Side-chain replacements in a minibinder against a bacterial O-methyltransferase

The target was demethylrebeccamycin-D-glucose O-methyltransferase from Gammaproteobacteria. Its site comprised the helices and loops from Glu155 to Trp181 and a mostly loop segment from Ser207 to Arg215, faced by helices 2 and 3 of a 65-residue binder. All structures and binding outcomes were computed, and nothing was measured.

Target sequence: MSEFLKKQSEWQQQASSSDDFKVQVGRPQSDESWQQLALDVKQKLNLVQSDSLLDVGCGSGLLLSKLAAQCATVSGVDYAQAMIDKAQQLLPHSEFYCGEATSLKFDKNAFDKLLSYSIFHYFPSQEYAIEVIKEMIRVVKPGGVILIGDVLDAEFEVVIKSGSNLEYEQKIPYIHRYSQWRFYDLTQLQAAVSPLVKKYEVLSQPSDFALSAYRKDIRLWL

Starting binder: MTQEELARVANRLADKFAAGETFDTLSEEDQELFRRLIDVLENGLADKALQKAIQRMIRDAVKAQ

Backbone model:
């Protein structure tokens, strides 16, 4: 729990320390890479113009901003208020709020589609991740789609963590120390979640994404 | 090191893993090069050729374990 609060505090500080939205979300890749990510996400969500979309862990809203023209509405939640402030600047007509993913403020069946991208490795436990997924399921309509992106596959955990530069990591913020990230046993996660949904899929990321070798996406059909 | 030099290192380490070595059996120098390649990939600093070489190296390292 203290590491979780430390991660939250560091995301808050990073959001406050730069005007570059890509740096603020810890992902300083090119605009082209962000566009390719947005296209992959749109396709996987089966996003249509009439959809209401929620982004859980929206950060500064950069990914969501690439999707906003493809939906009727977009909304976001993040646990760092400074991220929410930046998201509201980027998307001034969309609804954002600061909150925890385990207790979303929305009623059941509020959204057509839900995205949560590149945040599950910051969670303190698999039990916490399952609580977040249950909240996501609650707020999405029957027939909706949930996409959980960039989940670290535990098959690769030992290799990736052996490759950690521990000396370098001591010099950088905790949230950037990939040796401390949570990898998921995808079989265990599927066993826990699959009974709650109509369909559970583990999807590959496009092979030209830099991190696709050990990261997977999870798609839930309700 | 250049992107091309790093790609040659990644391919050489991948070949060692395919031949049955593991991270722990690598020399200290090769262990450090492996760590550097992981950092390059994670920080988005690899061109497409280097990215593919590192991705292959990671997959072969997992198979060797």
């Amino acid at each position: 729990m203290s590491e979780f609060l430390k991660k939250q505090s560091e995301w808050q500080q990073q959001a406050s320390s730069s005007d570059d939205f890509k740096v603020q979300v810890g992902r300083p890749q090119s605009d082209e890479s962000w566009q390719q990510l947005a296209l992959d996400v749109k396709q996987k969500l089966n996003l249509v113009q009439s959809d209401s979309l929620l982004d859980v862990g929206c950060g500064s809203g950069l990914l969501l901003s690439k999707l906003a023209a493809q939906c009727a509405t977009v909304s976001g939640v993040d646990y760092a208020q400074a991220m929410i402030d930046k998201a509201q600047q980027l998307l001034p007509h969309s609804e954002f709020y600061c909150g925890e993913a385990t207790s979303l403020k929305f009623d059941k069946n509020a959204f057509d589609k839900l995205l949560s991208y590149s945040i599950f490795h910051y969670f303190p436990s698999q039990e916490y991740a399952i609580e977040v997924i249950k909240e996501m399921i609650r707020v999405v309509k029957p027939g909706g789609v949930i996409l959980i992106g960039d989940v670290l596959d535990a098959e690769f955990e030992v290799v990736i963590k052996s490759g950690s530069n521990l000396e370098y990591e001591q010099k950088i913020p905790y949230i950037h120390r990939y040796s401390q990230w949570r990898f998921y046993d995808l079989t265990q996660l599927q066993a826990a979640v699959s009974p709650l949904v109509k369909k559970y899929e583990v999807l590959s990321q496009p092979s030209d994404f830099a991190l696709s070798a050990y990261r997977k996406d999870i798609r839930l059909w309700l | 090191m250049t992107q091309e030099e790093l790609a040659r290192v990644a391919n050489r380490l991948a070949d060692k893993f395919a031949a049955g070595e593991t991270f722990d059996t690598l020399s200290e120098e090769d262990q450090e090069l492996f760590r550097r390649l992981i950092d390059v990939l994670e920080n988005g600093l690899a061109d497409k050729a280097l990215q593919k070489a590192i991705q292959r190296m990671i997959r072969d390292a997992v198979k060797a374990q």

Below, residues numbered above 150 belong to the target and all others to the binder. Each mutant was built on, and compared with, the best design so far, called the baseline.

Mutant 1. Glu42Gln likely intensified the binder's predicted engagement with the target. In helix 2, Glu42 had packed against Tyr178, hydrogen-bonded to Tyr214 and formed a salt bridge with Arg215. Glutamine gave up the salt bridge, kept the other contacts and added packing against Tyr214. A neutral amide probably cost less to bury between tyrosines than a carboxylate. This became the baseline.

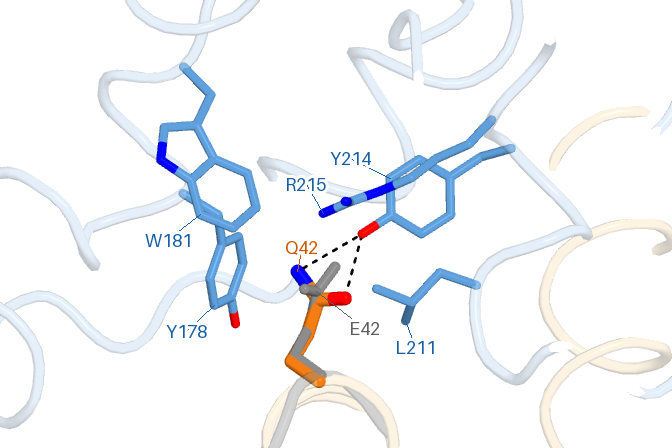
Glu42Gln near target Tyr178, Tyr214 and Arg215, with the old side chain gray, the new one orange and target residues blue. Here and below, any dashes link polar atoms that lie close in one sampled model; the description keeps to bonds found in a majority of the models.

Mutant 2. The Arg35Asn/Gln42Arg variant was expected to bind far less tightly than the baseline. Arg35, also in helix 2, had contacted Gly163 and the Ser164 backbone, while Gln42 had engaged the two tyrosines. The mutant could not be placed reliably on the target. Arg42 may have been repelled by Arg215, but neither replacement was isolated.

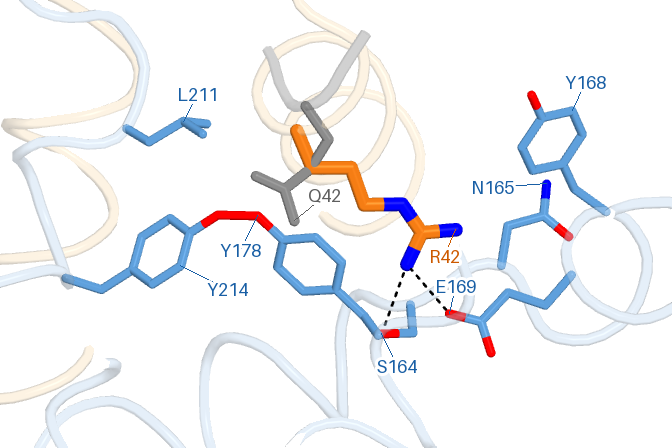
Gln42Arg with target Tyr168, Tyr178, Leu211 and Tyr214.

Mutant 3. Introduced together, Asp24Asn and Phe34Lys improved the predicted affinity. Loop position 24 made no lasting contact in either form. In helix 2, Phe34 had only rested against Gly163, whereas lysine hydrogen-bonded to the backbone of Val159, Ile160 and Ser162. Its ammonium group plausibly satisfied carbonyls exposed at a target helix end, although its contribution was not isolated. Both replacements were carried forward.

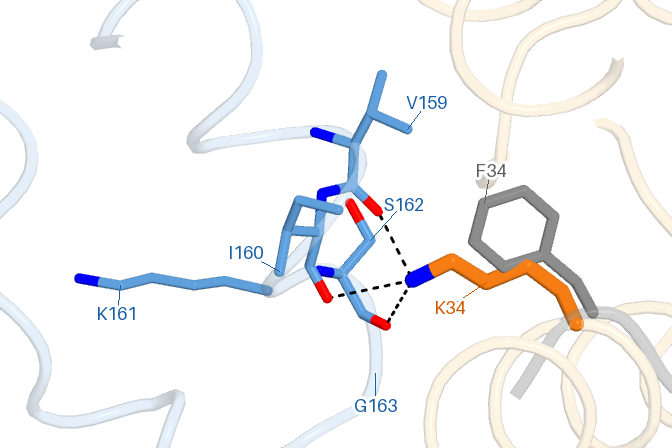
Phe34Lys beside target Val159, Ile160, Ser162 and Gly163.

Mutant 4. Once Lys52Arg was made, the modelled binder gripped about as tightly as the baseline. Neither side chain at this helix 3 position contacted the target consistently, and the charge was conserved. Lys48 gained a hydrogen bond to the Asp208 backbone without evident benefit. The baseline stood.

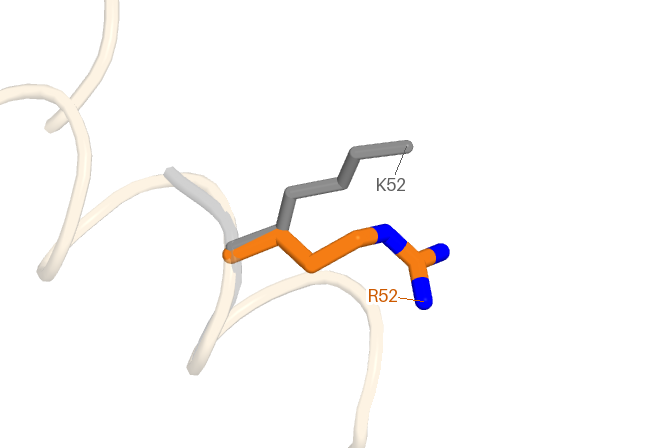
Lys52Arg, with no target residue close enough to be drawn.

Mutant 5. With Arg35Tyr and Val62Pro, the predicted grip was about the same. Tyr35 lost arginine's hydrogen bond to the Gly163 backbone but extended its packing from Gly163 and Tyr168 to Ser164 and Tyr178. Late in helix 3, proline gave up valine's contacts with Glu155, Phe156 and Val159. The effects may have been small or offsetting, and neither replacement was kept.

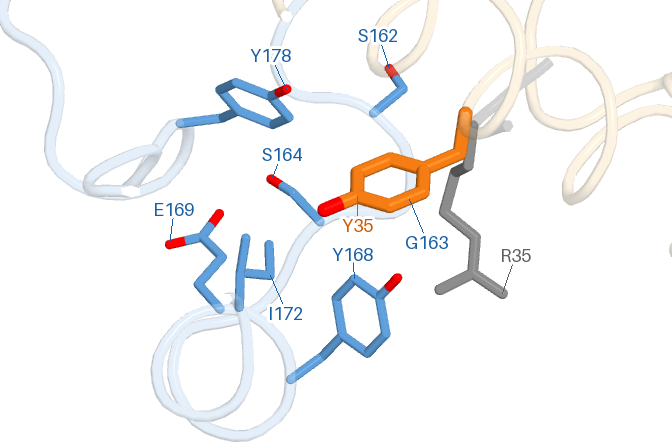
Arg35Tyr among target Gly163, Ser164, Tyr168 and Tyr178.

Mutant 6. The modelled engagement of the Lys48Gln/Ile58Phe variant faded sharply. Position 48 only grazed Asp208 before and after. In helix 3, Phe58 kept isoleucine's contacts with Phe156, Val159 and Ile160 and also reached Ala213 and Tyr214. However, Asp39 lost its hydrogen bonds to Tyr168 and Tyr178, so the larger ring may have shifted the binder.

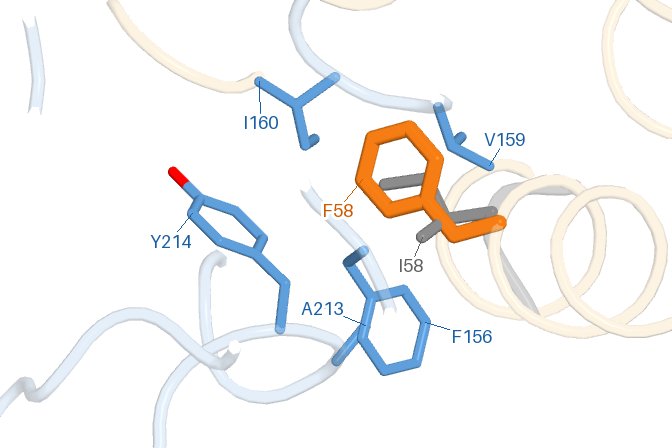
Ile58Phe against target Phe156, Val159, Ile160, Ala213 and Tyr214.

Mutant 7. The Lys48Leu/Gln65Arg variant was predicted to bind much more weakly. Leu48 lost the marginal contact with Asp208, and C-terminal Arg65 lost glutamine's packing against Val158. Lys34 also released the Ile160 backbone, while Gln42 gained contacts. These modest shifts did not explain so large a decline.

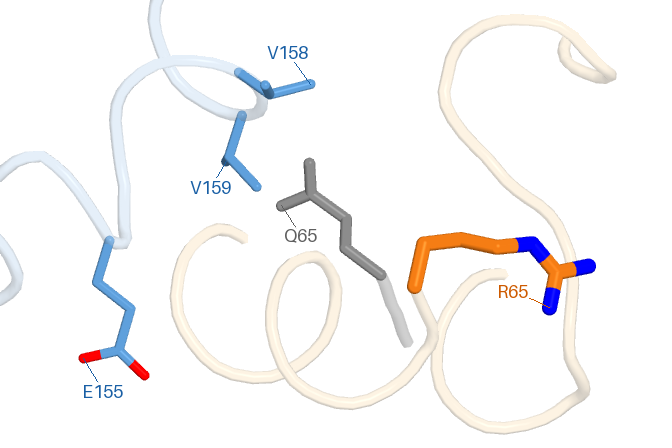
Gln65Arg near target Glu155, Val158 and Val159.

Mutant 8. Together, Gln42Leu and Gln51Arg severely compromised the predicted affinity. Gln42 had hydrogen-bonded to Tyr214, which leucine's side chain could not do, and Gln51 in helix 3 had packed against Ala210. No dependable binding arrangement emerged, and either replacement could have been responsible.

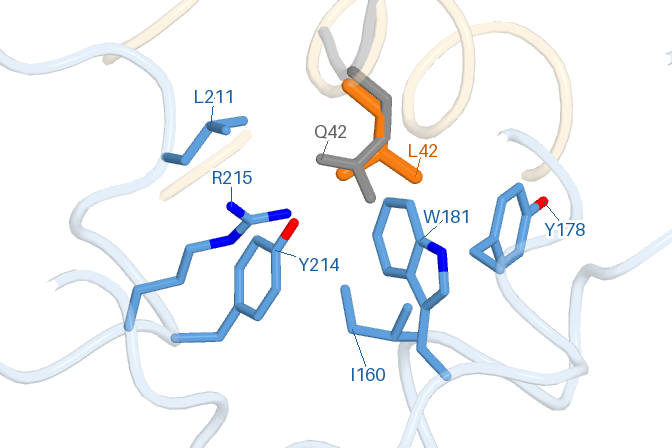
Gln42Leu with target Tyr178, Trp181, Leu211 and Tyr214.

Mutant 9. After Gln65Met, the binder was expected to hold the target about as tightly as before. Methionine lay against Val158 just as glutamine had, suggesting that this terminal contact did not need an amide. The baseline was retained.

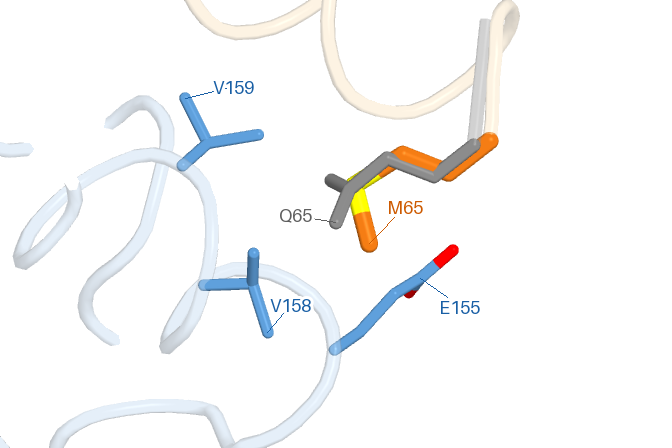
Gln65Met beside target Val158 and Val159.

Mutant 10. With Arg35Asp and Asp39Gln, the modelled grip was far worse. Asp35 only brushed the target loop, losing arginine's hydrogen bond to Gly163 and its packing against Tyr168. One helical turn away, Gln39 merely leaned on Tyr168, where aspartate had hydrogen-bonded to both Tyr168 and Tyr178. The combined losses probably loosened helix 2.

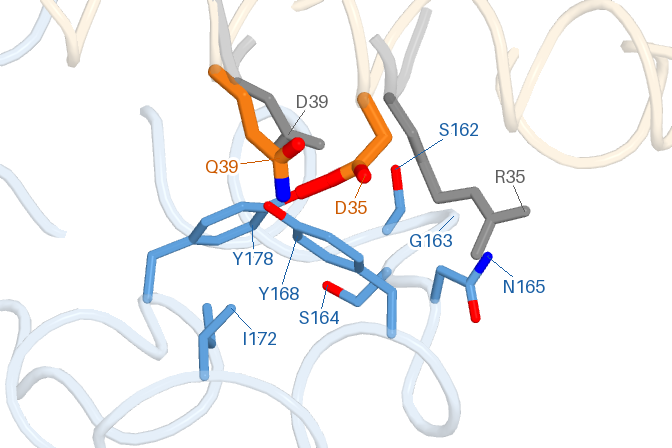
Arg35Asp and Asp39Gln facing target Gly163, Ser164, Tyr168 and Tyr178.

Mutant 11. Lys52Arg with Val62Ala likely strengthened the predicted engagement. Arg52 again stayed clear of the target, and alanine touched only Phe156, where valine had also met Glu155 and Val159. Because Lys52Arg alone had been neutral, Val62Ala was the likelier cause. Contacts did not explain the gain, although alanine favors helices more than valine or proline. This became the baseline.

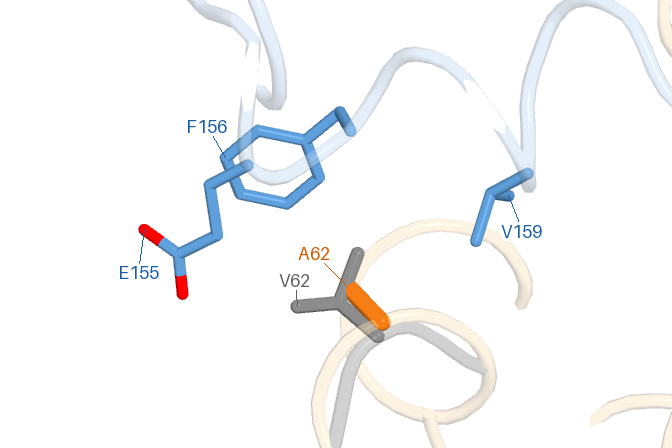
Val62Ala opposite target Glu155, Phe156 and Val159.

Mutant 12. The Leu41Ala/Ala62Val variant was expected to bind far less tightly than the baseline. In helix 2, alanine scarcely reached Ala210 and Leu211, which leucine had packed against. Val62 regained Glu155 and Val159 but undid the apparently favorable alanine, so both replacements may have contributed.

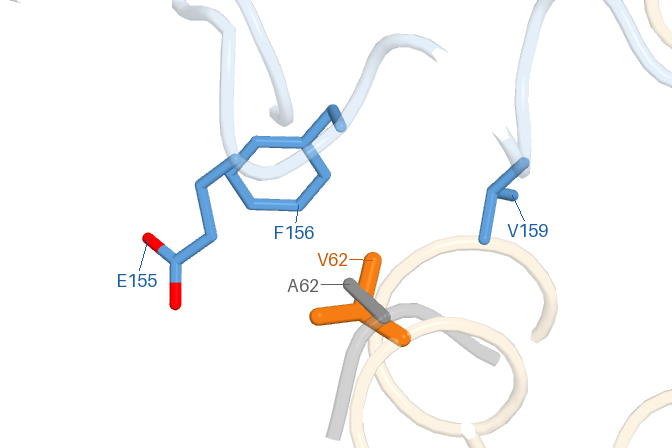
Ala62Val next to target Glu155, Phe156 and Val159.

Mutant 13. Introduced as a pair, Gln42His and Gln55Asp roughly conserved the predicted affinity. Histidine kept the Tyr214 hydrogen bond and exchanged packing against Tyr178 for Trp181 and Leu211. In helix 3, Asp55 still touched Ala213 but lost glutamine's hydrogen bonds to Ser207, Ser212 and Ala213. Gln51 switched its backbone bonding from Asp208 to Ser207 and Phe209, perhaps compensating. The pair was not kept.

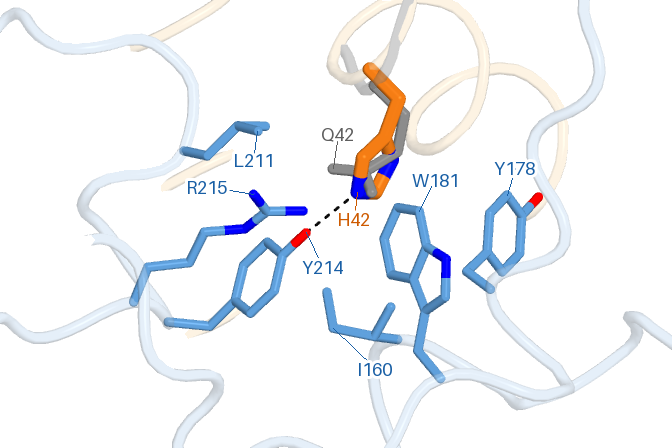
Gln42His among target Tyr178, Trp181, Leu211 and Tyr214.

Mutant 14. Once Leu41Phe and Ile58Leu were made, the modelled binder gripped far more loosely. Phe41 added Tyr214 to its contacts with Ala210 and Leu211, while Leu58 kept Phe156, Val159 and Ile160 but lost Ala213. Both sites remained hydrophobic, suggesting that shape mattered at one or both.

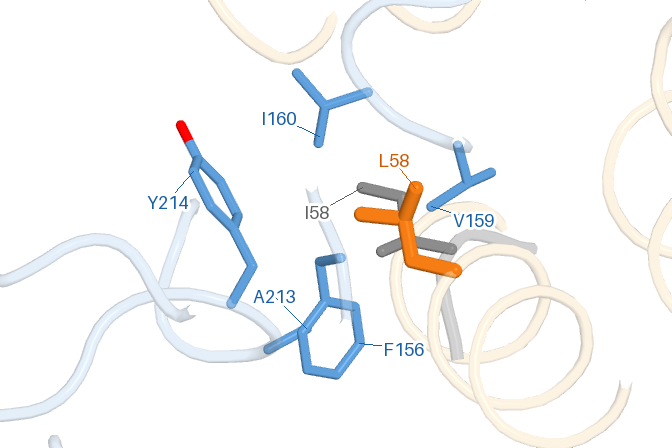
Ile58Leu with target Phe156, Val159, Ile160 and Ala213.

Mutant 15. With Gln55Met, the predicted grip was worse. Methionine packed against Ala210 and Ala213 but lost glutamine's hydrogen bonds to the Ser212 side chain and the backbone of Ser207, Ser212 and Ala213. Asp55 had also lost these, but alongside His42 and new Gln51 bonds. Here the loop's polar groups were probably left without partners.

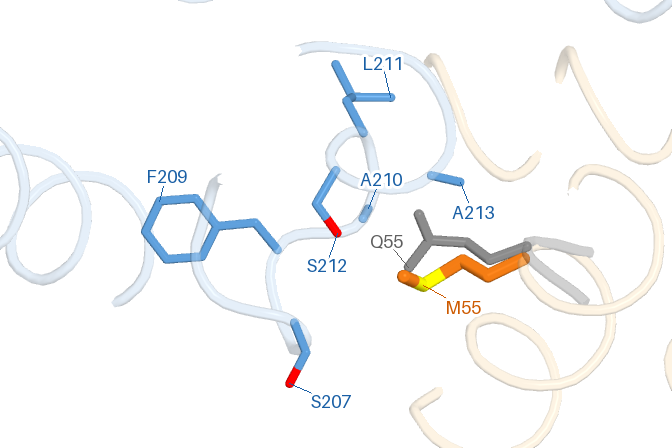
Gln55Met against target Ser207, Ala210, Ser212 and Ala213.

Mutant 16. Predicted engagement faded greatly in the Lys34Phe/Ala62Val variant. Phenylalanine again only rested on Gly163, forfeiting lysine's backbone hydrogen bonds, and the Arg35 bond to Gly163 and the Asp39 bond to Tyr168 also disappeared. Val62 recovered Glu155 and Val159. The result agreed with mutants 3 and 11 without separating the two reversions.

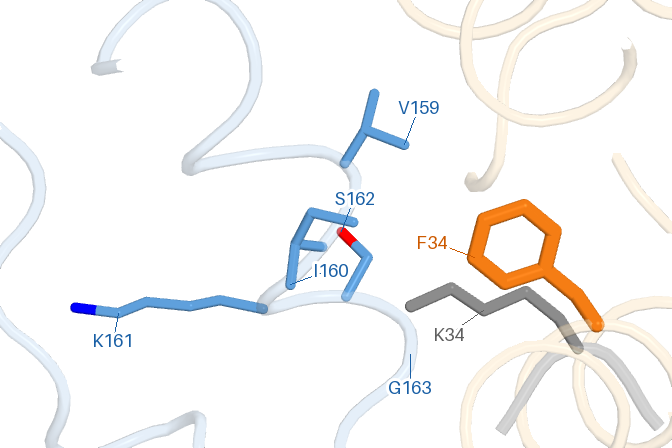
Lys34Phe near target Val159, Ile160, Ser162 and Gly163.

The best design was mutant 11, carrying Asp24Asn, Phe34Lys, Glu42Gln, Lys52Arg and Val62Ala. It was predicted to bind far better than the starting binder, through a confidently modelled interface.

Final binder: MTQEELARVANRLADKFAAGETFNTLSEEDQELKRRLIDVLQNGLADKALQRAIQRMIRDAAKAQ

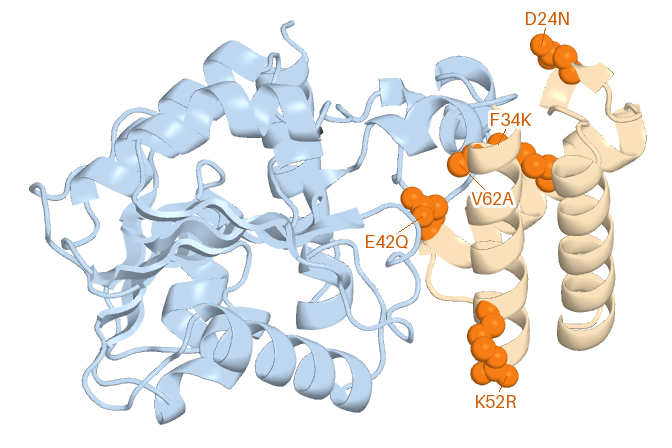
The final complex, with the target pale blue, the binder pale orange and side chains that differ from the start as orange spheres.

Overall, the predictions favored polar partners for the target's exposed backbone and tyrosines: lysine at 34 for Val159, Ile160 and Ser162, aspartate at 39 for Tyr168 and Tyr178, a neutral hydrogen-bonding residue such as glutamine at 42 for Tyr214, and glutamine at 51 and 55 for the Ser207 to Ala213 loop. Position 35 accepted a large residue, arginine or tyrosine, that reached Tyr168. The hydrophobic contacts favored leucine at 41 against Ala210 and Leu211, isoleucine at 58 against Phe156, Val159 and Ile160, and a small alanine at 62.

The predictions argued against glutamate at 42, despite its salt bridge, and methionine at 55. Less certainly, because these replacements came in pairs, they disfavored short polar residues at 35, arginine or leucine at 42, phenylalanine at 34, valine at 62, loss of Lys48 and any reshaping of 41 or 58. Additional contacts alone did not reliably improve predicted binding.